Interviewer: What is the target?

Designer: The UPF0102 protein N3C_0507 from Clostridia, or possibly one domain of it.

Interviewer: The target sequence is MINTKEIGSYGENIALEYLLNRGYKLISKNFKSHFGEIDIIVKDKDLICFVEVKTRYNNNFGLPSQSIDKNKQKRIKKASLLFVNKEKLFNFNLRYDVVEIFLNYKDDSYTINHLENAF

The starting nanobody is QVQLQESGGGLVQAGGSLRLSCAASGRTNLLYAVGWFRQAPGKEREFVAAVTSLYDRTYYADSVKGRFTISRDNAKNTVFLQMNSLKPEDTAVYYCAGLRDYSDAGILENYNYWGKGTQVTVSS

This is the structural model for those sequences.
């Protein structure tokens, strides 16, 4: 059974594979700054998408999506703007997404909920 | 996950030109950057040039600036190294490498995927 830290990393790998399969290009995984971390940064043409990954076991399919607390949203946005300013990405559109990974207790199956423009 | 295949190496006289190609296959949208490194006999592998996915920015080692040009054809998942004004000191095995994550593209240890290499020999 995967422990709590390994569940997060496993979920992030699932989210990355999902994004790659939808045609996004990986820029960074686990980008760190003094304001906070961004789980995944991907690109699609002139769009830079900053992705927060939420992973949990799902006891019941169809549970409502959970919002990211507002303080974490602010930290992600500050970290993203540091990245944009450092790399001078002023011609890109910015988007903030959530990818939720719901793991099955009984096997290796999972479901994915991708919330574009989540915050 | 990513496979890299170099081509275009060979024997050329000093002052001549060669164009190396690096064809990428597999999960190529994992690549933040593609770089060229080289290793002469008895020496350590060293950085030559790289191109990143952010505005196709390019970086060059000082020893090749003005002589080598790196470029990318995204439609073909191919990166080229145009090598002009070749010198005997440029003789080496040239390796294509793939950098998966946002980091310094000039640092050998950051690269995750490596081709088998192609020999470039510059005679005097």
């Amino acid at each position: 059974m995967i422990n709590t830290k390994e569940i997060g990393s496993y979920g992030e790998n699932i989210a990355l594979e999902y994004l790659l399969n939808r045609g996004y290009k990986l820029i960074s995984k686990n980008f760190k700054s003094h304001f906070g971390e961004i789980d995944i940064i991907v690109k699609d043409k002139d769009l830079i998408c900053f992705v927060e990954v939420k992973t949990r076991y799902n006891n019941n399919f169809g549970l409502p999506s959970q919002s990211i607390d507002k303080n974490k949203q602010k930290r992600i946005k500050k970290a993203s703007l540091l990245f944009v300013n450092k790399e001078k990405l002023f011609n890109f559109n910015l988007r903030y997404d959530v990818v939720e990974i719901f793991l099955n207790y009984k096997d290796d199956s999972y479901t994915i909920n991708h919330l574009e423009n989540a915050f | 996950q990513v496979q890299l295949q170099e081509s275009g190496g060979g024997l050329v006289q000093a002052g001549g030109s060669l164009r190396l190609s690096c064809a990428a296959s597999g999960r190529t949208n994992l690549l933040y950057a593609v770089g060229w490194f080289r290793q002469a006999p008895g020496k350590e592998r060293e950085f030559v040039a790289a191109v990143t996915s952010l505005y196709d920015r390019t970086y060059y080692a000082d020893s090749v600036k003005g002589r080598f040009t790196i470029s990318r054809d995204n439609a073909k998942n191919t990166v080229f190294l145009q090598m002009n004004s070749l010198k005997p000191e440029d003789t080496a095995v040239y390796y294509c490498a793939g950098l998966r994550d946002y980091s310094d593209a000039g640092i050998l240890e950051n690269y995750n995927y490596w081709g088998k290499g192609t020999q470039v020999t510059v005679s005097s």

Where is the site?

Designer: It spans the target's strand around K25 to F31, helical residues including E17, L20, F83 and E87, and a loop carrying L89 and F92. Numbering is sequential along each chain, with no antibody scheme. All structures and all gains, losses and neutral effects here are computational estimates, not measurements.

Interviewer: What does Y55L/D101E do to the nanobody?

Designer: Predicted binding is stronger, and this variant becomes the reference. In CDR2, L55 keeps tyrosine's nonpolar contacts with target L89 and F92 but loses its hydrogen bond to the N91 backbone. In CDR3, D101 hydrogen-bonded to target S28 and the K29 backbone, whereas E101 only grazes I27 and K29. Meanwhile, binder L54 gains contact with target I27 and F83. Better hydrophobic fit may outweigh the lost bonds, though neither mutation can be credited alone.

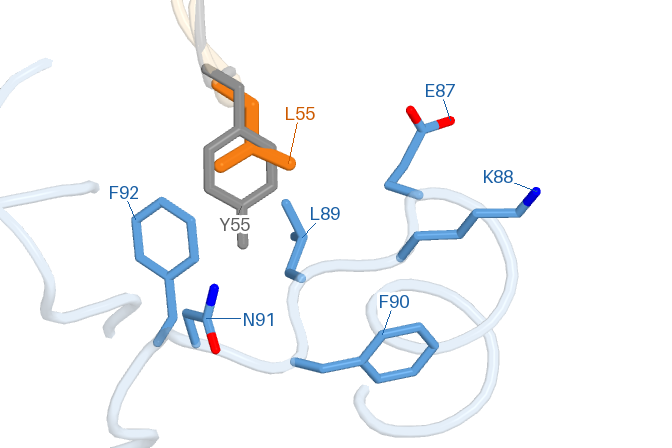
Y55L near target L89, N91 and F92, with the old side chain gray, the new one orange and target residues blue. Each close-up shows one of several predicted models, with close polar atoms joined by dashes; some don't hold up in repeat predictions, and the text doesn't count them.

Interviewer: And E101Y/Y102F?

Designer: It scores far below the reference, with no reliable pose. Binder Y102 lay against target I27, F31 and F83 and hydrogen-bonded to E87. Phenylalanine keeps the ring but lacks the hydroxyl, which may matter, as may the added bulk at 101.

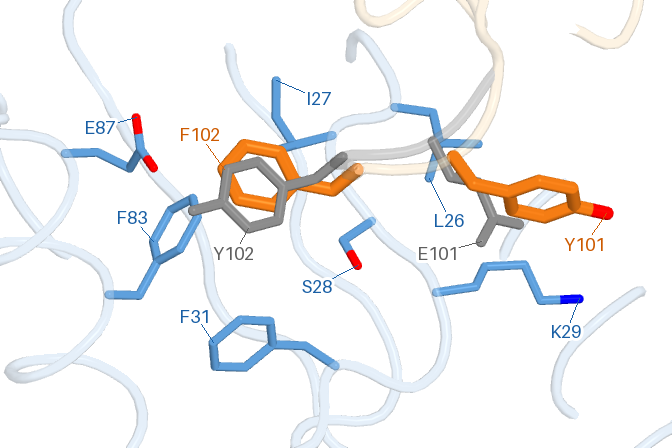
E101Y/Y102F laid onto the earlier pose, near target I27, F31, F83 and E87.

Interviewer: What about S53Y/E101W?

Designer: Predicted binding is much weaker, and the nanobody's placement is uncertain. Its small CDR2 residue S53 sat against target K25, with a backbone hydrogen bond to K43. Large rings there and at 101 could crowd the target strand.

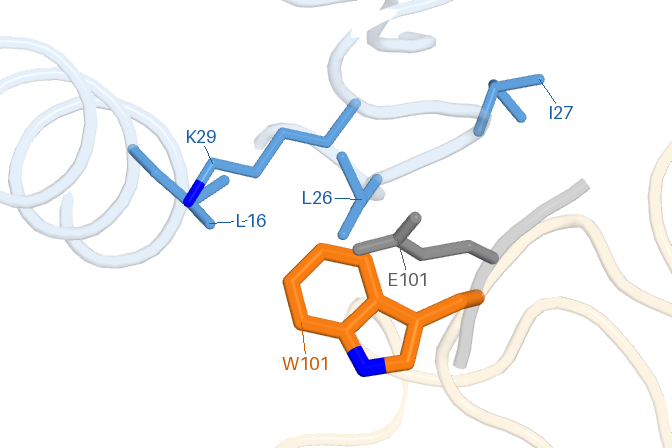
E101W near target L26, I27 and K29.

Interviewer: How does Y32R/L55S fare?

Designer: It is a far poorer predicted binder, without a dependable pose. Y32 in CDR1 touched target I27, and L55 covered target L89 and F92. Charged arginine and small, polar serine probably suit those greasy surfaces badly.

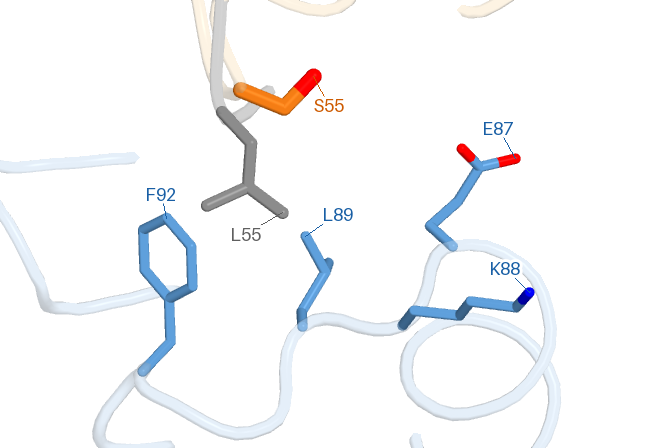
L55S laid onto the earlier pose, near target L89 and F92.

Interviewer: And N29R/Y32N, both in CDR1?

Designer: The pair is predicted to impair binding severely, leaving the pose unresolved. Binder N29 hydrogen-bonded to the backbone of target L20, Y24 and L26. Arginine is probably too long to reproduce that fit, and asparagine at 32 removes the ring beside target I27.

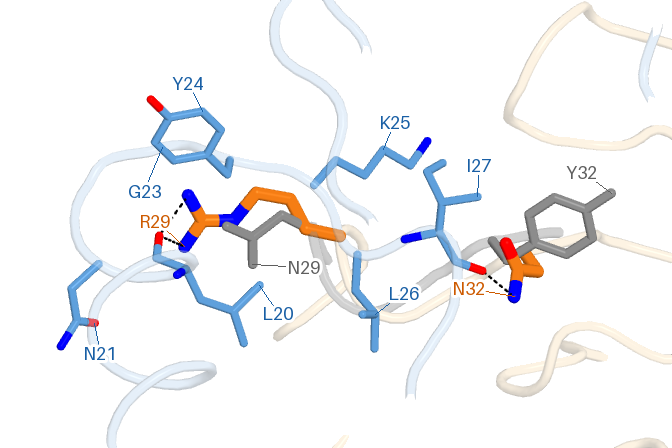
N29R/Y32N near target L20, Y24, L26 and I27.

Interviewer: What happens with S53G/L55K?

Designer: The variant scores far below the reference and has no trustworthy placement. Glycine removes the side chain beside target K25 and may loosen CDR2, while lysine brings charge to where leucine met target L89 and F92.

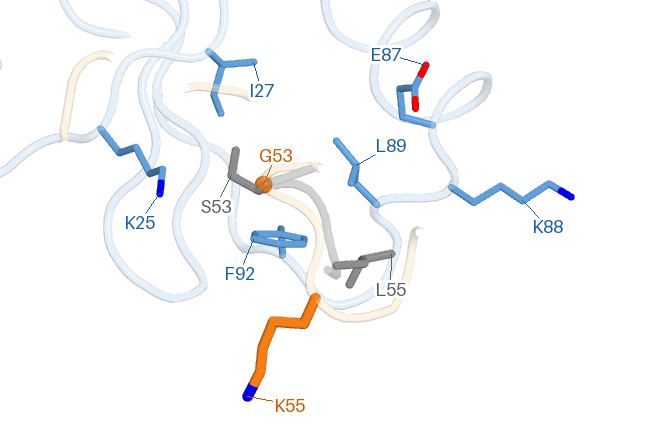
S53G/L55K laid onto the earlier pose, near target K25, L89 and F92.

Interviewer: And S53R/E101D?

Designer: Predicted binding is much weaker, with no settled pose. Aspartate at 101 was tolerated in the starting design, so suspicion falls on arginine, which would put a long, positive side chain near target K25 and K43.

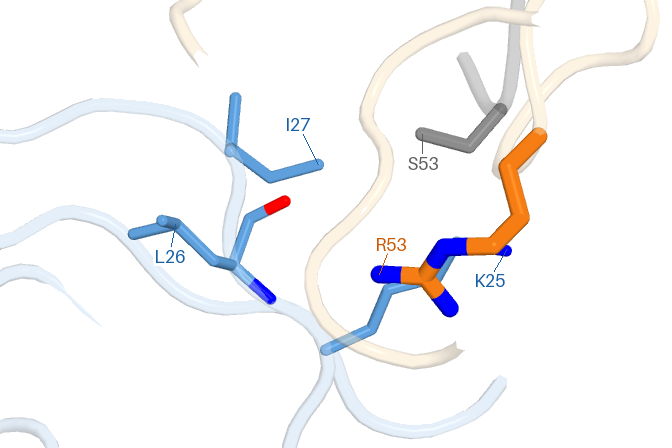
S53R laid onto the earlier pose, near target K25, L26 and I27.

Interviewer: What does L30V/T52E do?

Designer: It is predicted to improve binding and becomes the reference, retaining Y55L/D101E. V30 in CDR1 touches target L20 as leucine did, and CDR2 position 52 has no steady target contact before or after. Binder N29, Y32 and L54 even lose their contacts with target K25, I27 and F83, respectively. The contacts don't explain the gain.

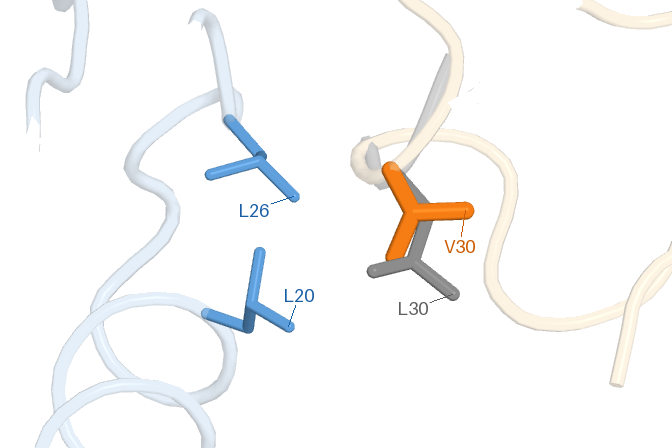
L30V near target L20 and L26.

Interviewer: How about V30M/L54I?

Designer: This is a much poorer predicted binder than the updated reference, and its pose is doubtful. V30 met target L20, while L54 nestled against target I27, E87 and L89. Both replacements are hydrophobic, so methionine's length or isoleucine's branching near the backbone may be at fault.

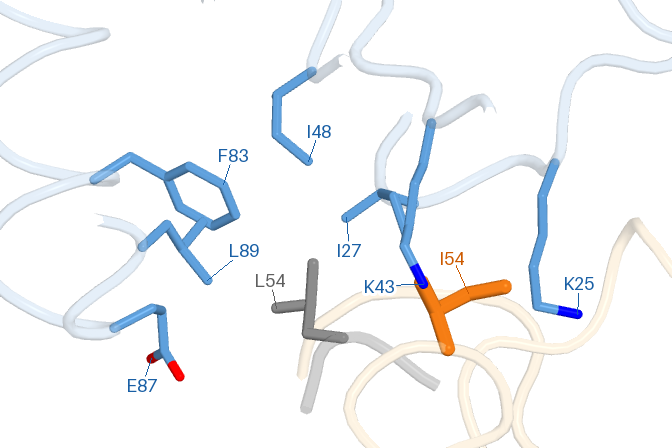
L54I laid onto the earlier pose, near target I27, E87 and L89.

Interviewer: And L31I/E101L?

Designer: Predicted binding is far weaker, with no clear placement. L31 in CDR1 made a backbone hydrogen bond to target K25, which isoleucine might disturb by reshaping the loop. Leucine at 101 also removes a negative charge near target K29, although that contact was faint.

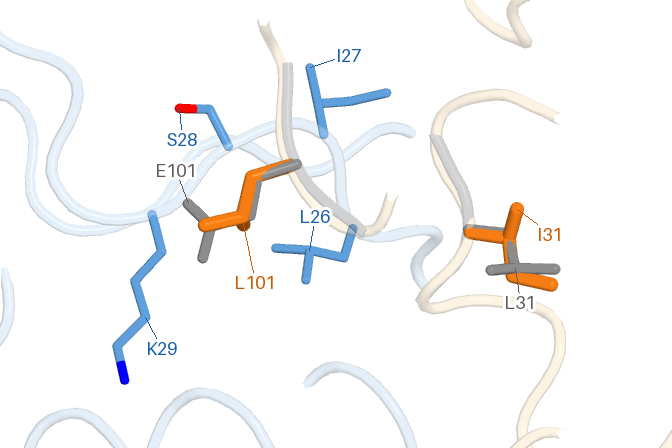
L31I/E101L near target L26, I27 and K29.

Interviewer: What comes of L55G/Y102P?

Designer: It scores far below the reference, and the pose changes. G55 leaves target L89 and F92 and merely brushes K74. Y102 had a backbone hydrogen bond with target I27 and hydrogen bonds to K86 and E87; P102 instead rests on target F35, L81 and L82. Proline lacks a backbone NH and glycine a side chain, so both original footholds may be undermined.

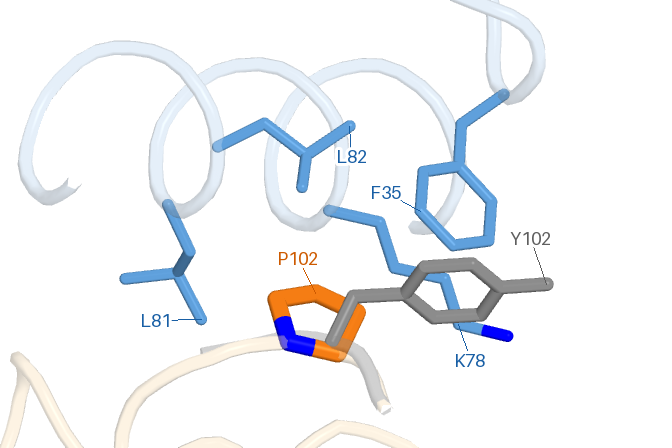
Y102P near target F35, L81 and L82, with the old binder laid onto the new pose.

Interviewer: And L31F/Y102L?

Designer: These mutations are predicted to impair binding greatly, and no convincing pose emerges. Leucine at 102 stays hydrophobic, but its side chain cannot hydrogen-bond to target K86 or E87. Phenylalanine at 31 might also strain the backbone contact with target K25.

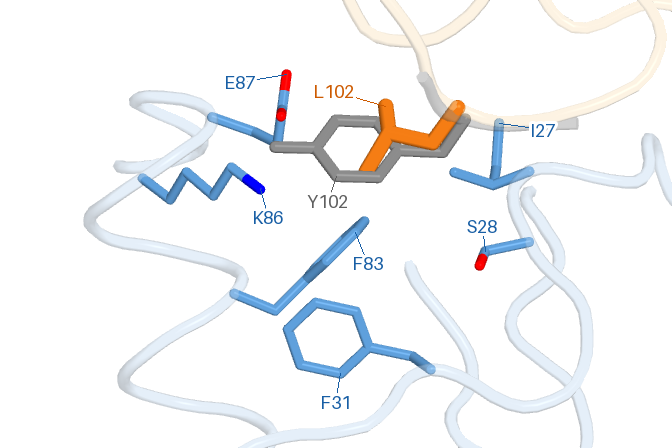
Y102L near target I27, F31, F83, K86 and E87.

Interviewer: What about N29V/Y102T?

Designer: Predicted binding is much weaker and the pose unreliable. Valine lacks the amide that N29 offered to the target backbone at L20 and Y24. Threonine has a hydroxyl, but is probably too short to reach target K86 and E87 or cover F31 and F83.

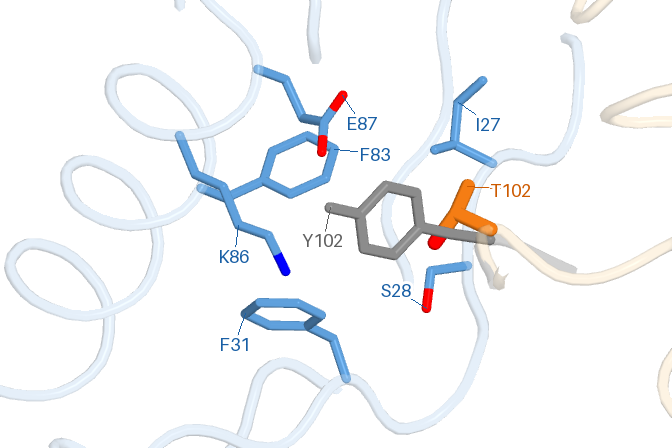
Y102T laid onto the earlier pose, near target F31, F83, K86 and E87.

Interviewer: How does R27G/Y102D compare?

Designer: It is a far poorer predicted binder, with uncertain placement. In CDR1, binder R27 formed a salt bridge with target E17, hydrogen-bonded to N21 and leaned on L20, none of which glycine can replace. Aspartate at 102 would bring negative charge toward target E87 and a hydrophobic patch.

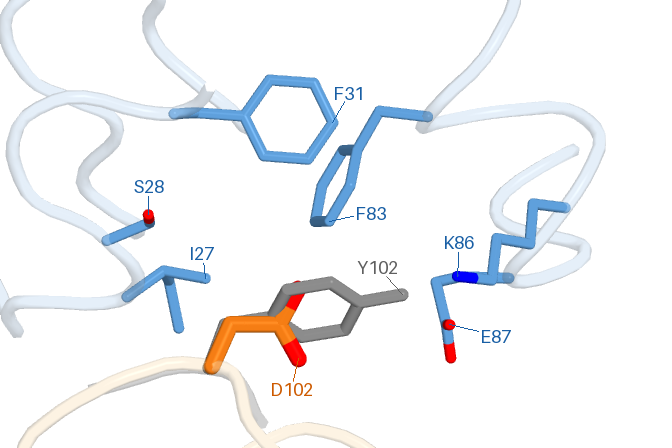
Y102D laid onto the earlier pose, near target I27, F31, F83 and E87.

Interviewer: And R27L/L54I?

Designer: The variant scores far below the reference, without a credible pose. Leucine at 27 might still touch target L20 but cannot make arginine's polar bonds to E17 and N21. Isoleucine at 54 may again fit poorly by target I27 and L89, though it never appears alone.

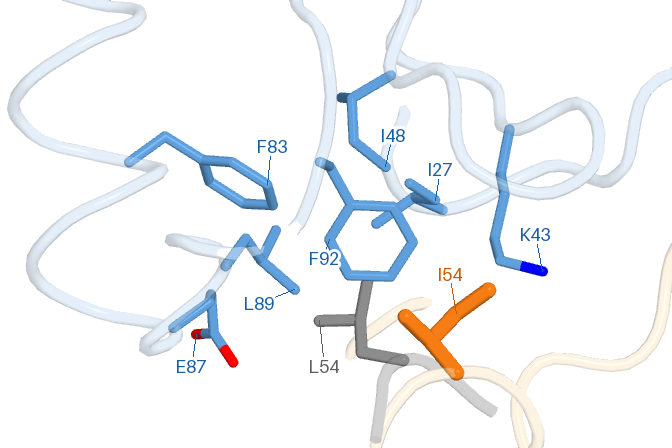
L54I near target I27, E87 and L89.

Interviewer: Which design is best overall?

Designer: The one carrying L30V/T52E/Y55L/D101E. Its predicted binding is much stronger than the starting design's, with moderate confidence in the interface.

Its sequence is QVQLQESGGGLVQAGGSLRLSCAASGRTNVLYAVGWFRQAPGKEREFVAAVESLLDRTYYADSVKGRFTISRDNAKNTVFLQMNSLKPEDTAVYYCAGLREYSDAGILENYNYWGKGTQVTVSS

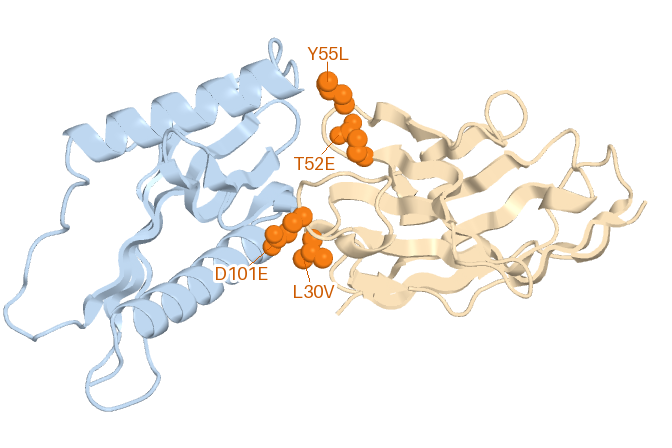
The final complex, with the target pale blue, the binder pale orange and side chains that differ from the start as orange spheres.

Interviewer: What does this target want from a binder?

Designer: In CDR1, the predictions favor arginine at 27 for target E17 and N21, asparagine at 29 for the target backbone, and a compact hydrophobic residue at 30 against L20. In CDR2, they favor serine at 53, leucines at 54 and 55 over target I27, L89 and F92, and R57 forming a salt bridge with target E87. In CDR3, they favor an acidic residue at 101 and tyrosine at 102, whose backbone pairs with target I27, whose ring meets F31 and F83, and whose hydroxyl can reach K86 and E87.

They argue against bulk or positive charge at 53, small or charged residues at 55, and replacing Y102. Because every mutation comes with a partner, these preferences for individual positions remain inferences.